# Design review: a minibinder against a ThuA-like domain

A tryptophan on a helix marks this site on the target, a ThuA-like domain-containing protein from Acidobacteriota. The starting 72-residue minibinder surrounds that ring and lays its strands across a neighbouring hydrophobic stretch. All structures and outcomes here are computed predictions, not measurements.

Target sequence: MHSATDTFYEWPDYGQMIGAYFDGHPWHQDVRIRVEDKNHPATNRLPDSLTISDEIYQFRDWSRDRVHVLLSLDPASVDLTKDGVHRTDKDFANAWTRTYGSGRIFYTALGHDAAVWRDTRFQQHLLGGIKWAMGVQ

Starting binder: RPPRLGVTLDLYADPDGDLALRIEVDEEAFENVIAYRIVLDRLAGNTFRVRLYQYDRRSRRILSASQIVRLR

Co-folded model of the target and the binder:
């Protein structure tokens, strides 16, 4: 069974643009997400921590020092011994920003369940990220 | 027939000129959306073109919608 990652390769440079390559989604459950930058437009209206049910992505070729992390998984809220968990540093980011060329990249891995798109917390997250990427905040 | 967008984003200026967002989800079409990309182009002043791209795994097509938004 091919993963969704193979389909993403139809957009050249996508992994280079966002700074990560999909490496599975070990968890599809309620998880606890930490807000790491409470002043960023994408996260400034979120509580410090939130519980959300979603398909939670893991990434390869990603490192915290190459991006500005906005949201990350609280590793205590999941089973790290589950099959398919590959990262050993317990660092599973869910949203970040970076510069790519002359552009701003806002990436969020949340939004794999339809209910997430109806969640006002996610809508504020997305709106804030768009405002930041547009340069109006 | 062509697949439908699983998510529709409507970006607009509210009465104060600030950016606002309305989201609609098509439950049936959403099951096939595995990626999205939003491209923002500043056209002039506070006017932007917003292009939403969604990859639909059933049709293996990239679906798109475009809008112009003007902020204060």
């Amino acid at each position: 069974m091919h993963s969704a990652t193979d389909t993403f390769y139809e957009w050249p440079d996508y992994g280079q643009m966002i700074g990560a390559y999909f490496d599975g989604h070990p968890w599809h459950q309620d998880v606890r997400i930490r807000v790491e930058d409470k002043n960023h437009p994408a996260t400034n209206r979120l509580p410090d921590s939130l519980t959300i049910s979603d398909e939670i992505y893991q990434f390869r070729d990603w490192s915290r020092d190459r991006v500005h992390v906005l949201l990350s998984l609280d590793p205590a809220s999941v089973d790290l011994t589950k099959d398919g968990v590959h990262r050993t540093d317990k660092d599973f980011a869910n949203a970040w920003t970076r510069t790519y060329g002359s552009g701003r990249i806002f990436y969020t891995a949340l939004g794999h369940d339809a209910a997430v798109w109806r969640d006002t917390r996610f809508q504020q997250h997305l709106l804030g990220g768009i405002k930041w990427a547009m340069g109006v905040q | 027939r062509p697949p439908r967008l699983g998510v529709t984003l409507d970006l607009y200026a509210d009465p104060d000129g600030d950016l606002a967002l309305r989201i609609e989800v098509d439950e049936e079409a959403f099951e096939n959306v595995i990626a999205y990309r939003i491209v923002l182009d500043r056209l002039a002043g506070n006017t932007f073109r917003v292009r939403l791209y969604q990859y639909d795994r059933r049709s293996r097509r990239i679906l798109s919608a475009s809008q112009i938004v003007r902020l204060r």

The tryptophan is target Trp117, and the stretch runs from Leu126 to Val136. Each variant is made from the working design, the best so far, and compared with it.

1. I38V shortens a binder residue on strand 3 that rests on target Ile130. The change leaves predicted affinity about the same and is not kept. Val38 has no steady contact and the binder shifts, suggesting that this contact is dispensable.

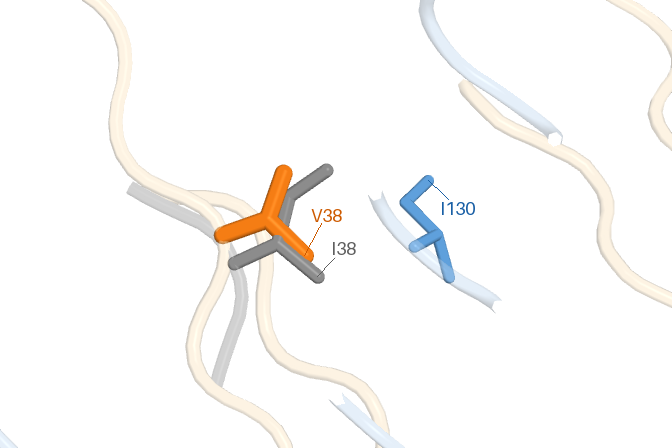
I38V beside target Ile130, with the old side chain gray, the new one orange and target residues blue. Only one of the repeated predictions is pictured each time, with dashes for its possible hydrogen bonds; only those that persist from model to model count as bonds in the text.

2. I34A trims a strand 3 residue that grazes target Tyr57. The predicted direction of binding is upward, and Ala34 is carried forward. It only brushes target Thr7, but binder Leu19 gains target Met134, and binder Tyr36 hydrogen-bonds to the target's Leu110 backbone. Less bulk may let the binder settle better.

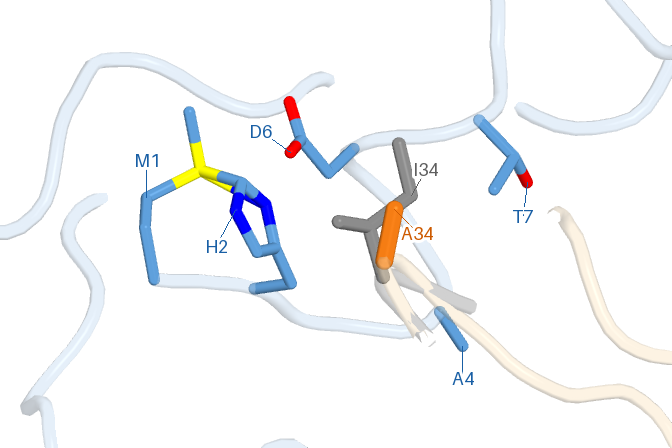
I34A with target Met1, His2, Asp6 and Thr7.

3. R37V replaces a strand 3 arginine lying against target Trp11 and Tyr14. After it, predicted affinity is far lower, so Arg37 stays. Val37 keeps only Trp11, the pose moves and binder Tyr36 loses its hydrogen bond. The cost may lie in that rearrangement.

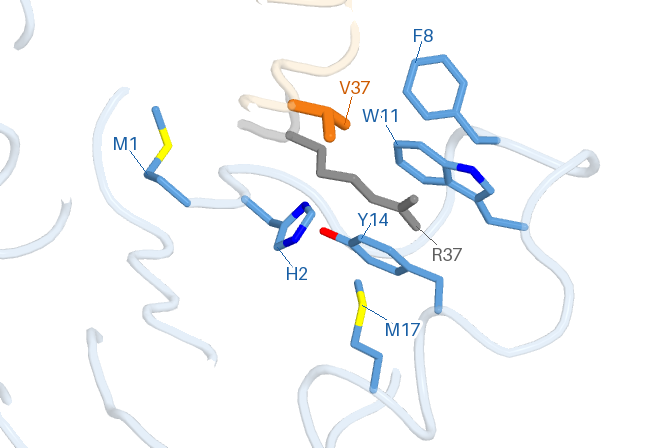
R37V with target Phe8, Trp11, Tyr14 and Met17.

4. A34H puts a ring where the binder's alanine skims target Thr7. In the model it appears to compromise binding and is dropped. His34 sits more fully against Thr7, yet this position seems to prefer a small side chain to added contact.

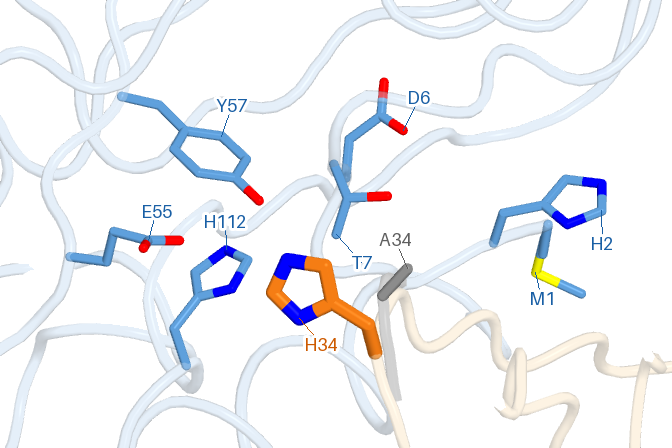
A34H with target Thr7, Glu55, Tyr57 and His112.

5. L21T, F30I and Y36L come together. Binder Leu21, on strand 2, touches target Leu126 and Leu127; Phe30, on helix 1, covers target His112, Asp113, Ala114 and Trp117; and Tyr36, on strand 3, meets target Leu110 and Trp117. Following these substitutions, the modelled complex shows severely impaired binding, and none is kept. No reliable pose emerges, so contacts cannot explain the loss.

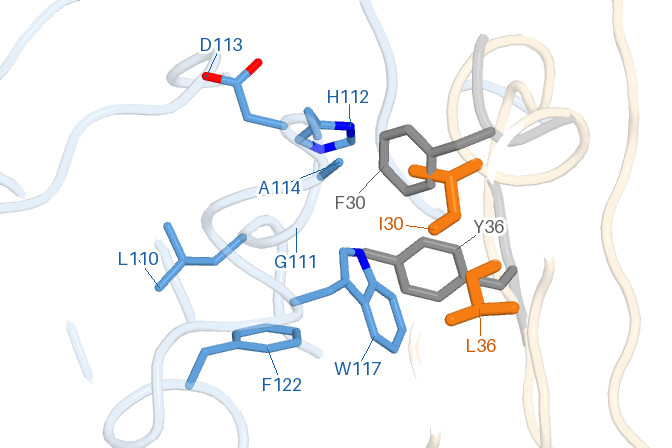
F30I and Y36L laid onto the earlier design's pose, with target Leu110, His112 and Trp117.

6. L11W, F30Y and Y55R alter the binder's strand 1 contact with target Ile130, its helix contact around target Trp117 and its strand 4 contact with target Thr7. With them, predicted association seems to deteriorate, and they are discarded. Binder Tyr30 hydrogen-bonds to target Trp117 and the Gly111 and His112 backbone, binder Arg55 pairs with target Glu10, and the new tryptophan keeps Ile130. These gains may not repay a shift that breaks binder Tyr36's hydrogen bond and pulls Leu21 off target Leu127.

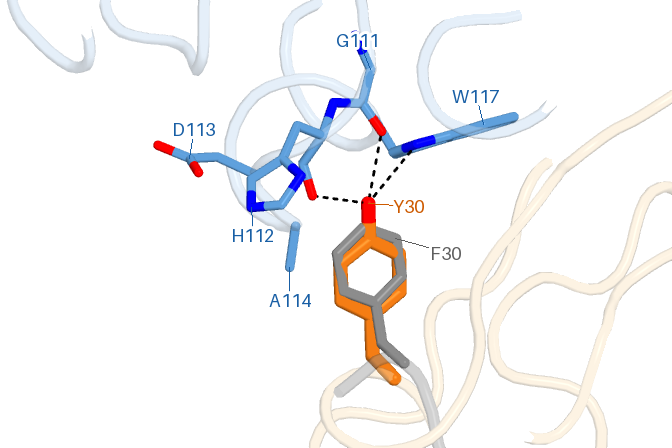
F30Y with target Gly111, His112 and Trp117.

7. L19S replaces a strand 2 leucine spanning target Leu127, Lys131 and Met134. The change decreases predicted affinity, so Leu19 remains. Serine reaches only Lys131, and binder Leu11 loses target Ile130. A small polar group probably leaves this greasy surface poorly covered.

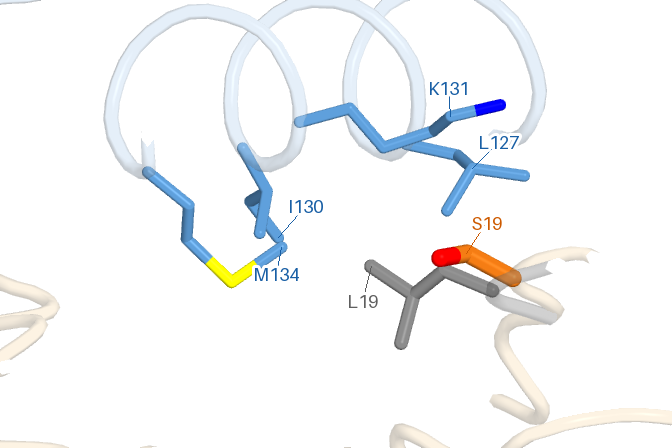
L19S with target Leu127, Ile130, Lys131 and Met134.

8. L19Y and L21F enlarge two binder leucines that share target Leu127, while F30L removes the ring beside target His112 and Trp117. Predicted binding moves downward, and the working design stands. Binder Tyr19 trades target Leu127 and Met134 for Val136, Phe21 adds target Gln123 and Ile130, and Leu30 loses target His112 and Asp113. Lost coverage at position 19 would echo L19S, but no substitution is isolated.

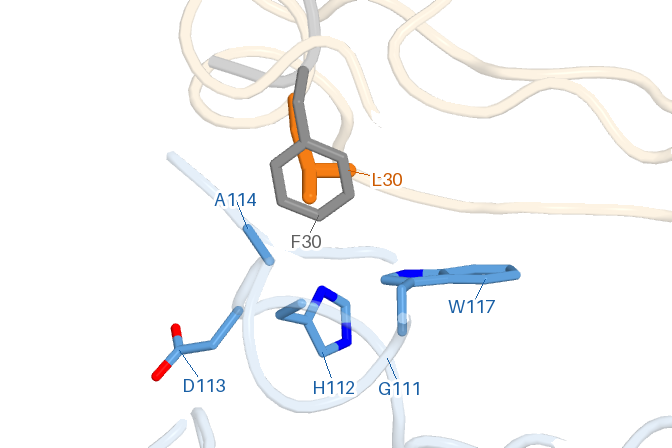
F30L with target His112, Asp113, Ala114 and Trp117.

9. R37S takes the binder's arginine off target Trp11 and Tyr14. Afterwards, computed affinity is about the same, and serine is not adopted. Ser37 just grazes target Met1, while binder Arg42 gains a hydrogen bond to the target's Met134 backbone. Losing arginine therefore seems insufficient to explain variant 3.

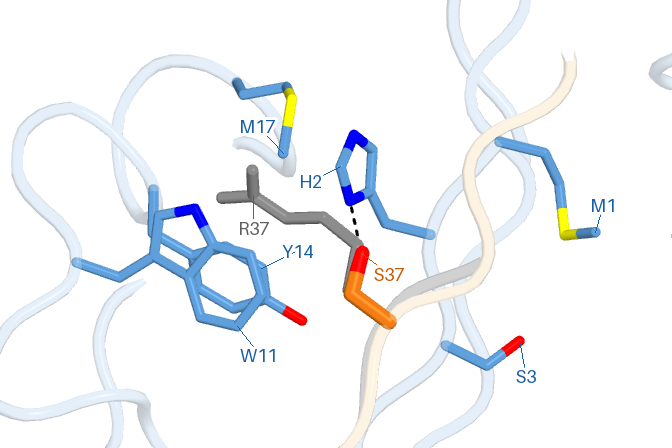
R37S with target Met1, Trp11 and Tyr14.

10. Y36I replaces the binder tyrosine that leans on target Trp117 and bonds to the Leu110 backbone. In the prediction it appears neutral and is set aside. Ile36 retains Trp117 without the hydrogen bond, suggesting that nonpolar contact suffices.

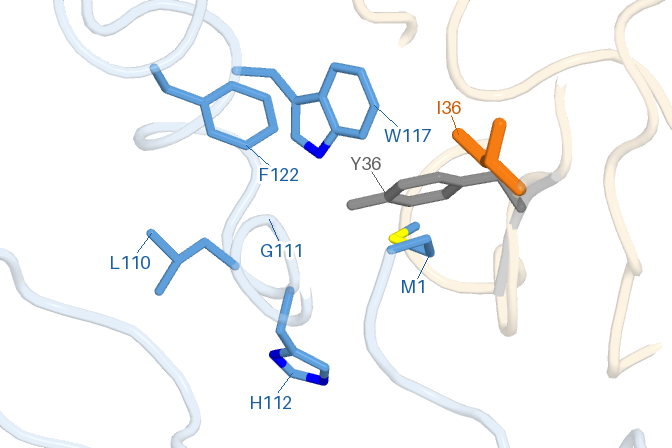
Y36I with target Leu110, Trp117 and Phe122.

11. E27L, A34K and F48R change the binder's helix 1 salt bridge to target Arg118, its alanine near target Thr7 and its strand 4 ring on target Met134 and Val136. The resulting complex shows impaired predicted binding, and the set is dropped. Binder Leu27 touches Arg118 without a charge pair, Lys34 skims target Glu55, and Arg48 bonds to the Met134 backbone but loses Val136. Lost charge pairing, added bulk or reduced hydrophobic cover could each contribute.

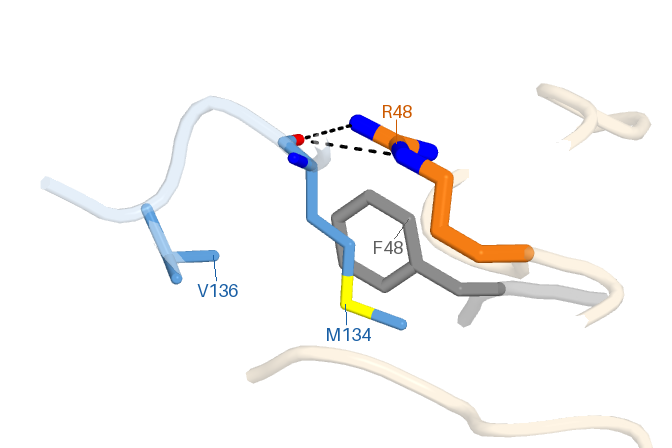
F48R with target Met134 and Val136.

12. F30M puts a flexible chain in place of the binder ring covering target His112 through Ala114 and Trp117. Modelled association seems to hold, and Phe30 stays. Met30 keeps Ala114 and Trp117, while binder Val25 and Glu27 also reach Ala114, perhaps offsetting the lost loop contacts.

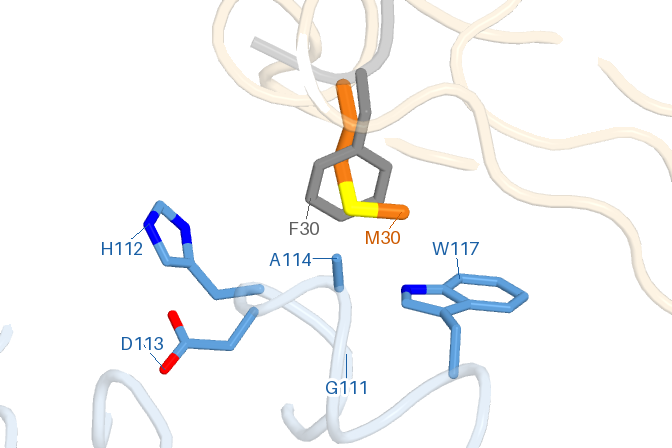
F30M with target His112, Asp113, Ala114 and Trp117.

13. L9V, R37L and F48M alter a strand 1 leucine grazing target Trp117 and Leu126, the arginine on target Trp11 and Tyr14, and the ring on target Met134 and Val136. Together they sharply decrease predicted affinity and are discarded. In a shifted pose, binder Val9 hardly reaches Trp117, Leu37 meets target Trp11, Pro12 and Met17, and Met48 loses Val136. As in variant 3, a hydrophobic residue at 37 may displace this version of the binder, though the effects are not separated.

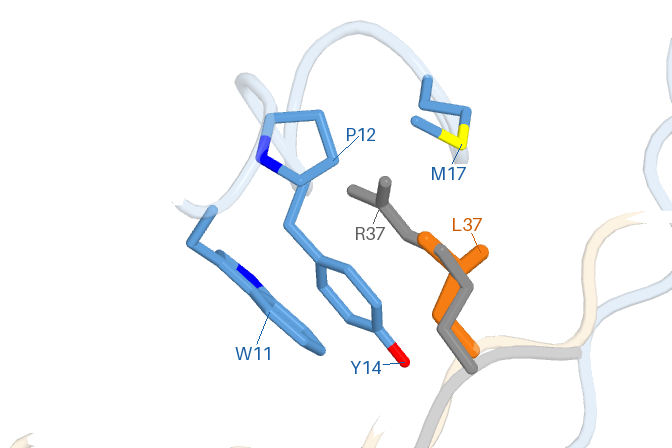
R37L with target Trp11, Pro12, Tyr14 and Met17.

14. L21M lengthens the binder residue on target Leu126 and Leu127. Predicted binding moves in neither direction, and Leu21 remains. Met21 adds target Gln123, but the pose shifts and binder Leu11 leaves target Ile130, plausibly an even trade.

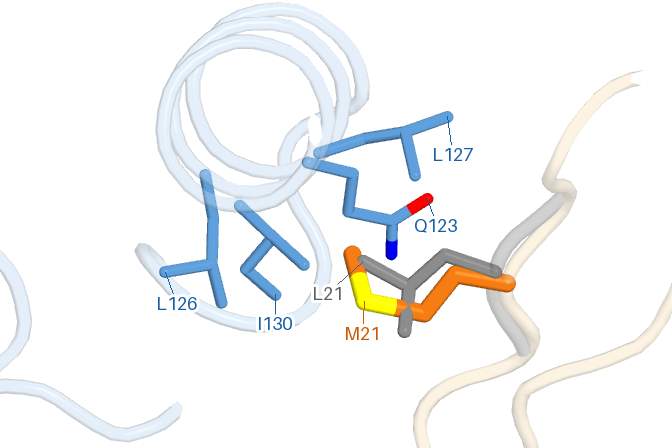
L21M with target Gln123, Leu126, Leu127 and Ile130.

15. L9I, A35R and Y36I come together. Binder Leu9 brushes target Trp117 and Leu126, Ala35 on strand 3 brushes target Thr7, and Tyr36 meets target Leu110 and Trp117. After these substitutions, predicted affinity is higher, and all three enter the working design. The binder repositions, with Ile9 and Ile36 against Trp117 and Arg35 on target Trp11 and Tyr14. Since Y36I alone is neutral, firmer packing at 9 or arginine lying against aromatic rings may contribute.

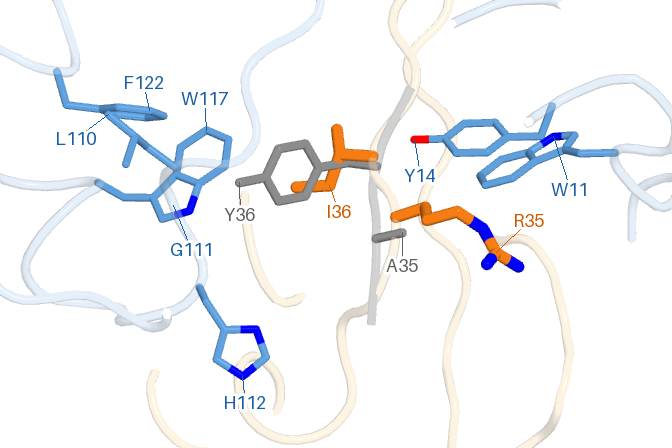
Y36I and A35R with target Trp11, Tyr14, Leu110 and Trp117.

16. D10N removes the charge from a strand 1 residue with no stable target contact. It appears neutral for predicted binding and is not kept. Although the pose moves, Asn10 also finds no partner, which probably explains the indifference.

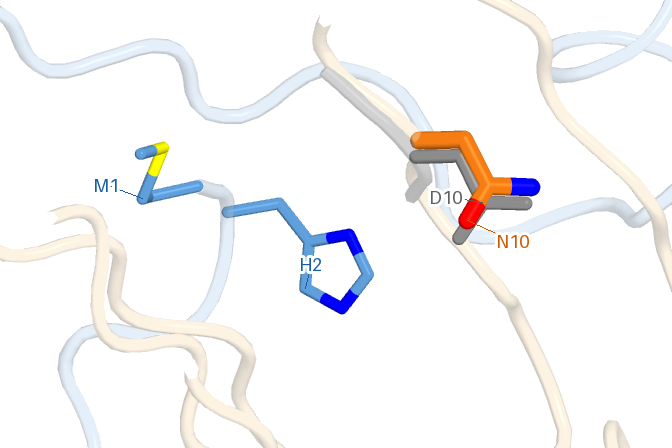
D10N with target Met1 and His2.

17. I36V, F48W and L63V change a binder contact with target Trp117, another with target Met134 and Val136, and a strand 5 residue with no steady partner. The modelled complex shows essentially unchanged binding, so the working design stands. Binder Val36 keeps Trp117, Trp48 keeps only Met134, and Val63 remains free. A new salt bridge from binder Arg35 to target Glu10 may balance packing lost as the pose shifts.

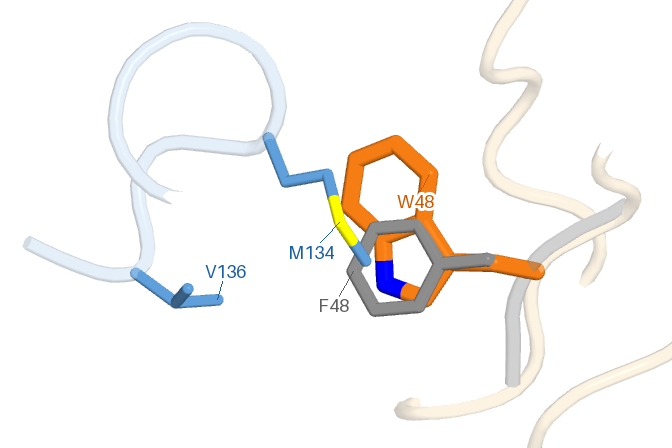
F48W with target Met134 and Val136.

18. R37V replaces the binder arginine, which now rests on target Trp11 and Met17. With it, predicted association seems to improve, and Val37 is carried forward. It only grazes target Tyr14, while the shift takes binder Arg35 and Tyr55 off Trp11 and brings Val25 and Glu27 onto target Ala114. The reversal from variant 3 presumably reflects the substitutions of variant 15, though valine's own contacts do not explain it.

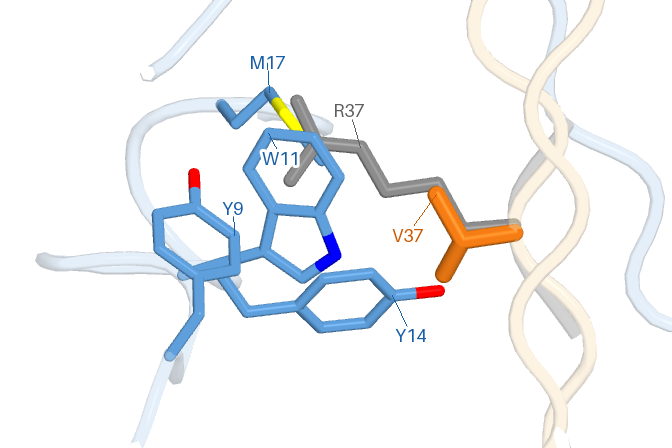
R37V with target Tyr9, Trp11, Tyr14 and Met17.

19. R35A cuts back the binder arginine lying on target Tyr14. The change decreases predicted affinity, so Arg35 stays. Ala35 makes no lasting contact, and binder Asp18 loses its salt bridge to target Lys131. Arginine's reach to the aromatic ring probably helps seat the binder.

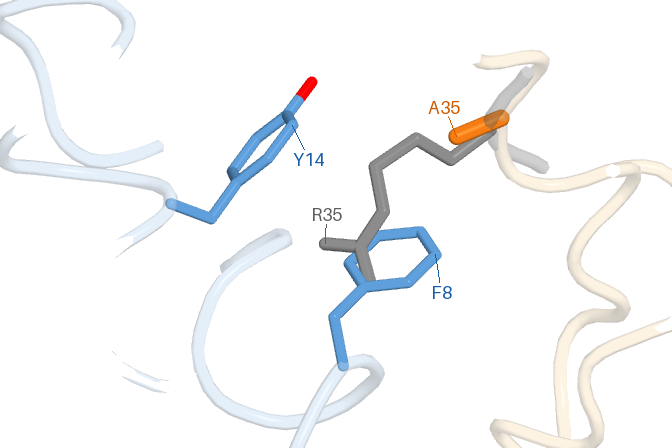
R35A with target Phe8 and Tyr14.

The best design is variant 18, carrying L9I, I34A, A35R, Y36I and R37V. It is predicted to bind far better than the start, with a confidently modelled interface.

Final binder: RPPRLGVTIDLYADPDGDLALRIEVDEEAFENVARIVIVLDRLAGNTFRVRLYQYDRRSRRILSASQIVRLR

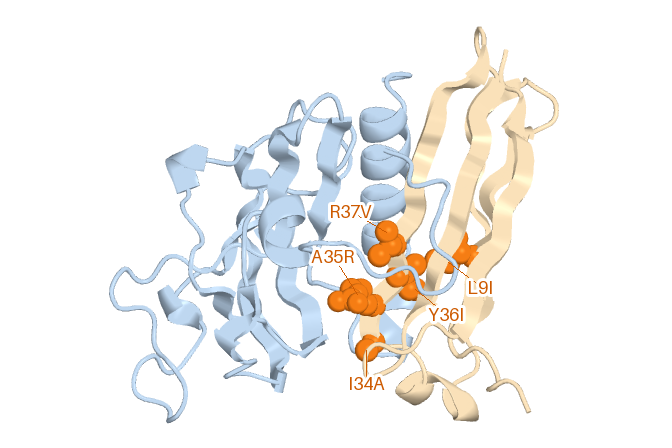
The final complex, with the target pale blue, the binder pale orange and side chains that differ from the start as orange spheres.

The predictions favor a nonpolar enclosure for target Trp117, built from binder Val7, Ile9, Ile23, Val25, Phe30 and Ile36. Along the target's stretch from Leu126 to Val136, they favor hydrophobic cover from binder Leu11, Leu19, Leu21, Leu40 and Phe48. Methionine is tolerated at binder positions 21 and 30. Acidic binder residues Glu27 and Asp18 pair with target Arg118 and Lys131, though neither is tested alone.

On the binder's strand 3, the predictions favor alanine at 34, arginine at 35 reaching target Tyr14, and valine at 37 only once Ile9, Arg35 and Ile36 are present. They argue against bulk at 34, a small polar residue at 19, and pursuing new hydrogen bonds at the expense of hydrophobic packing.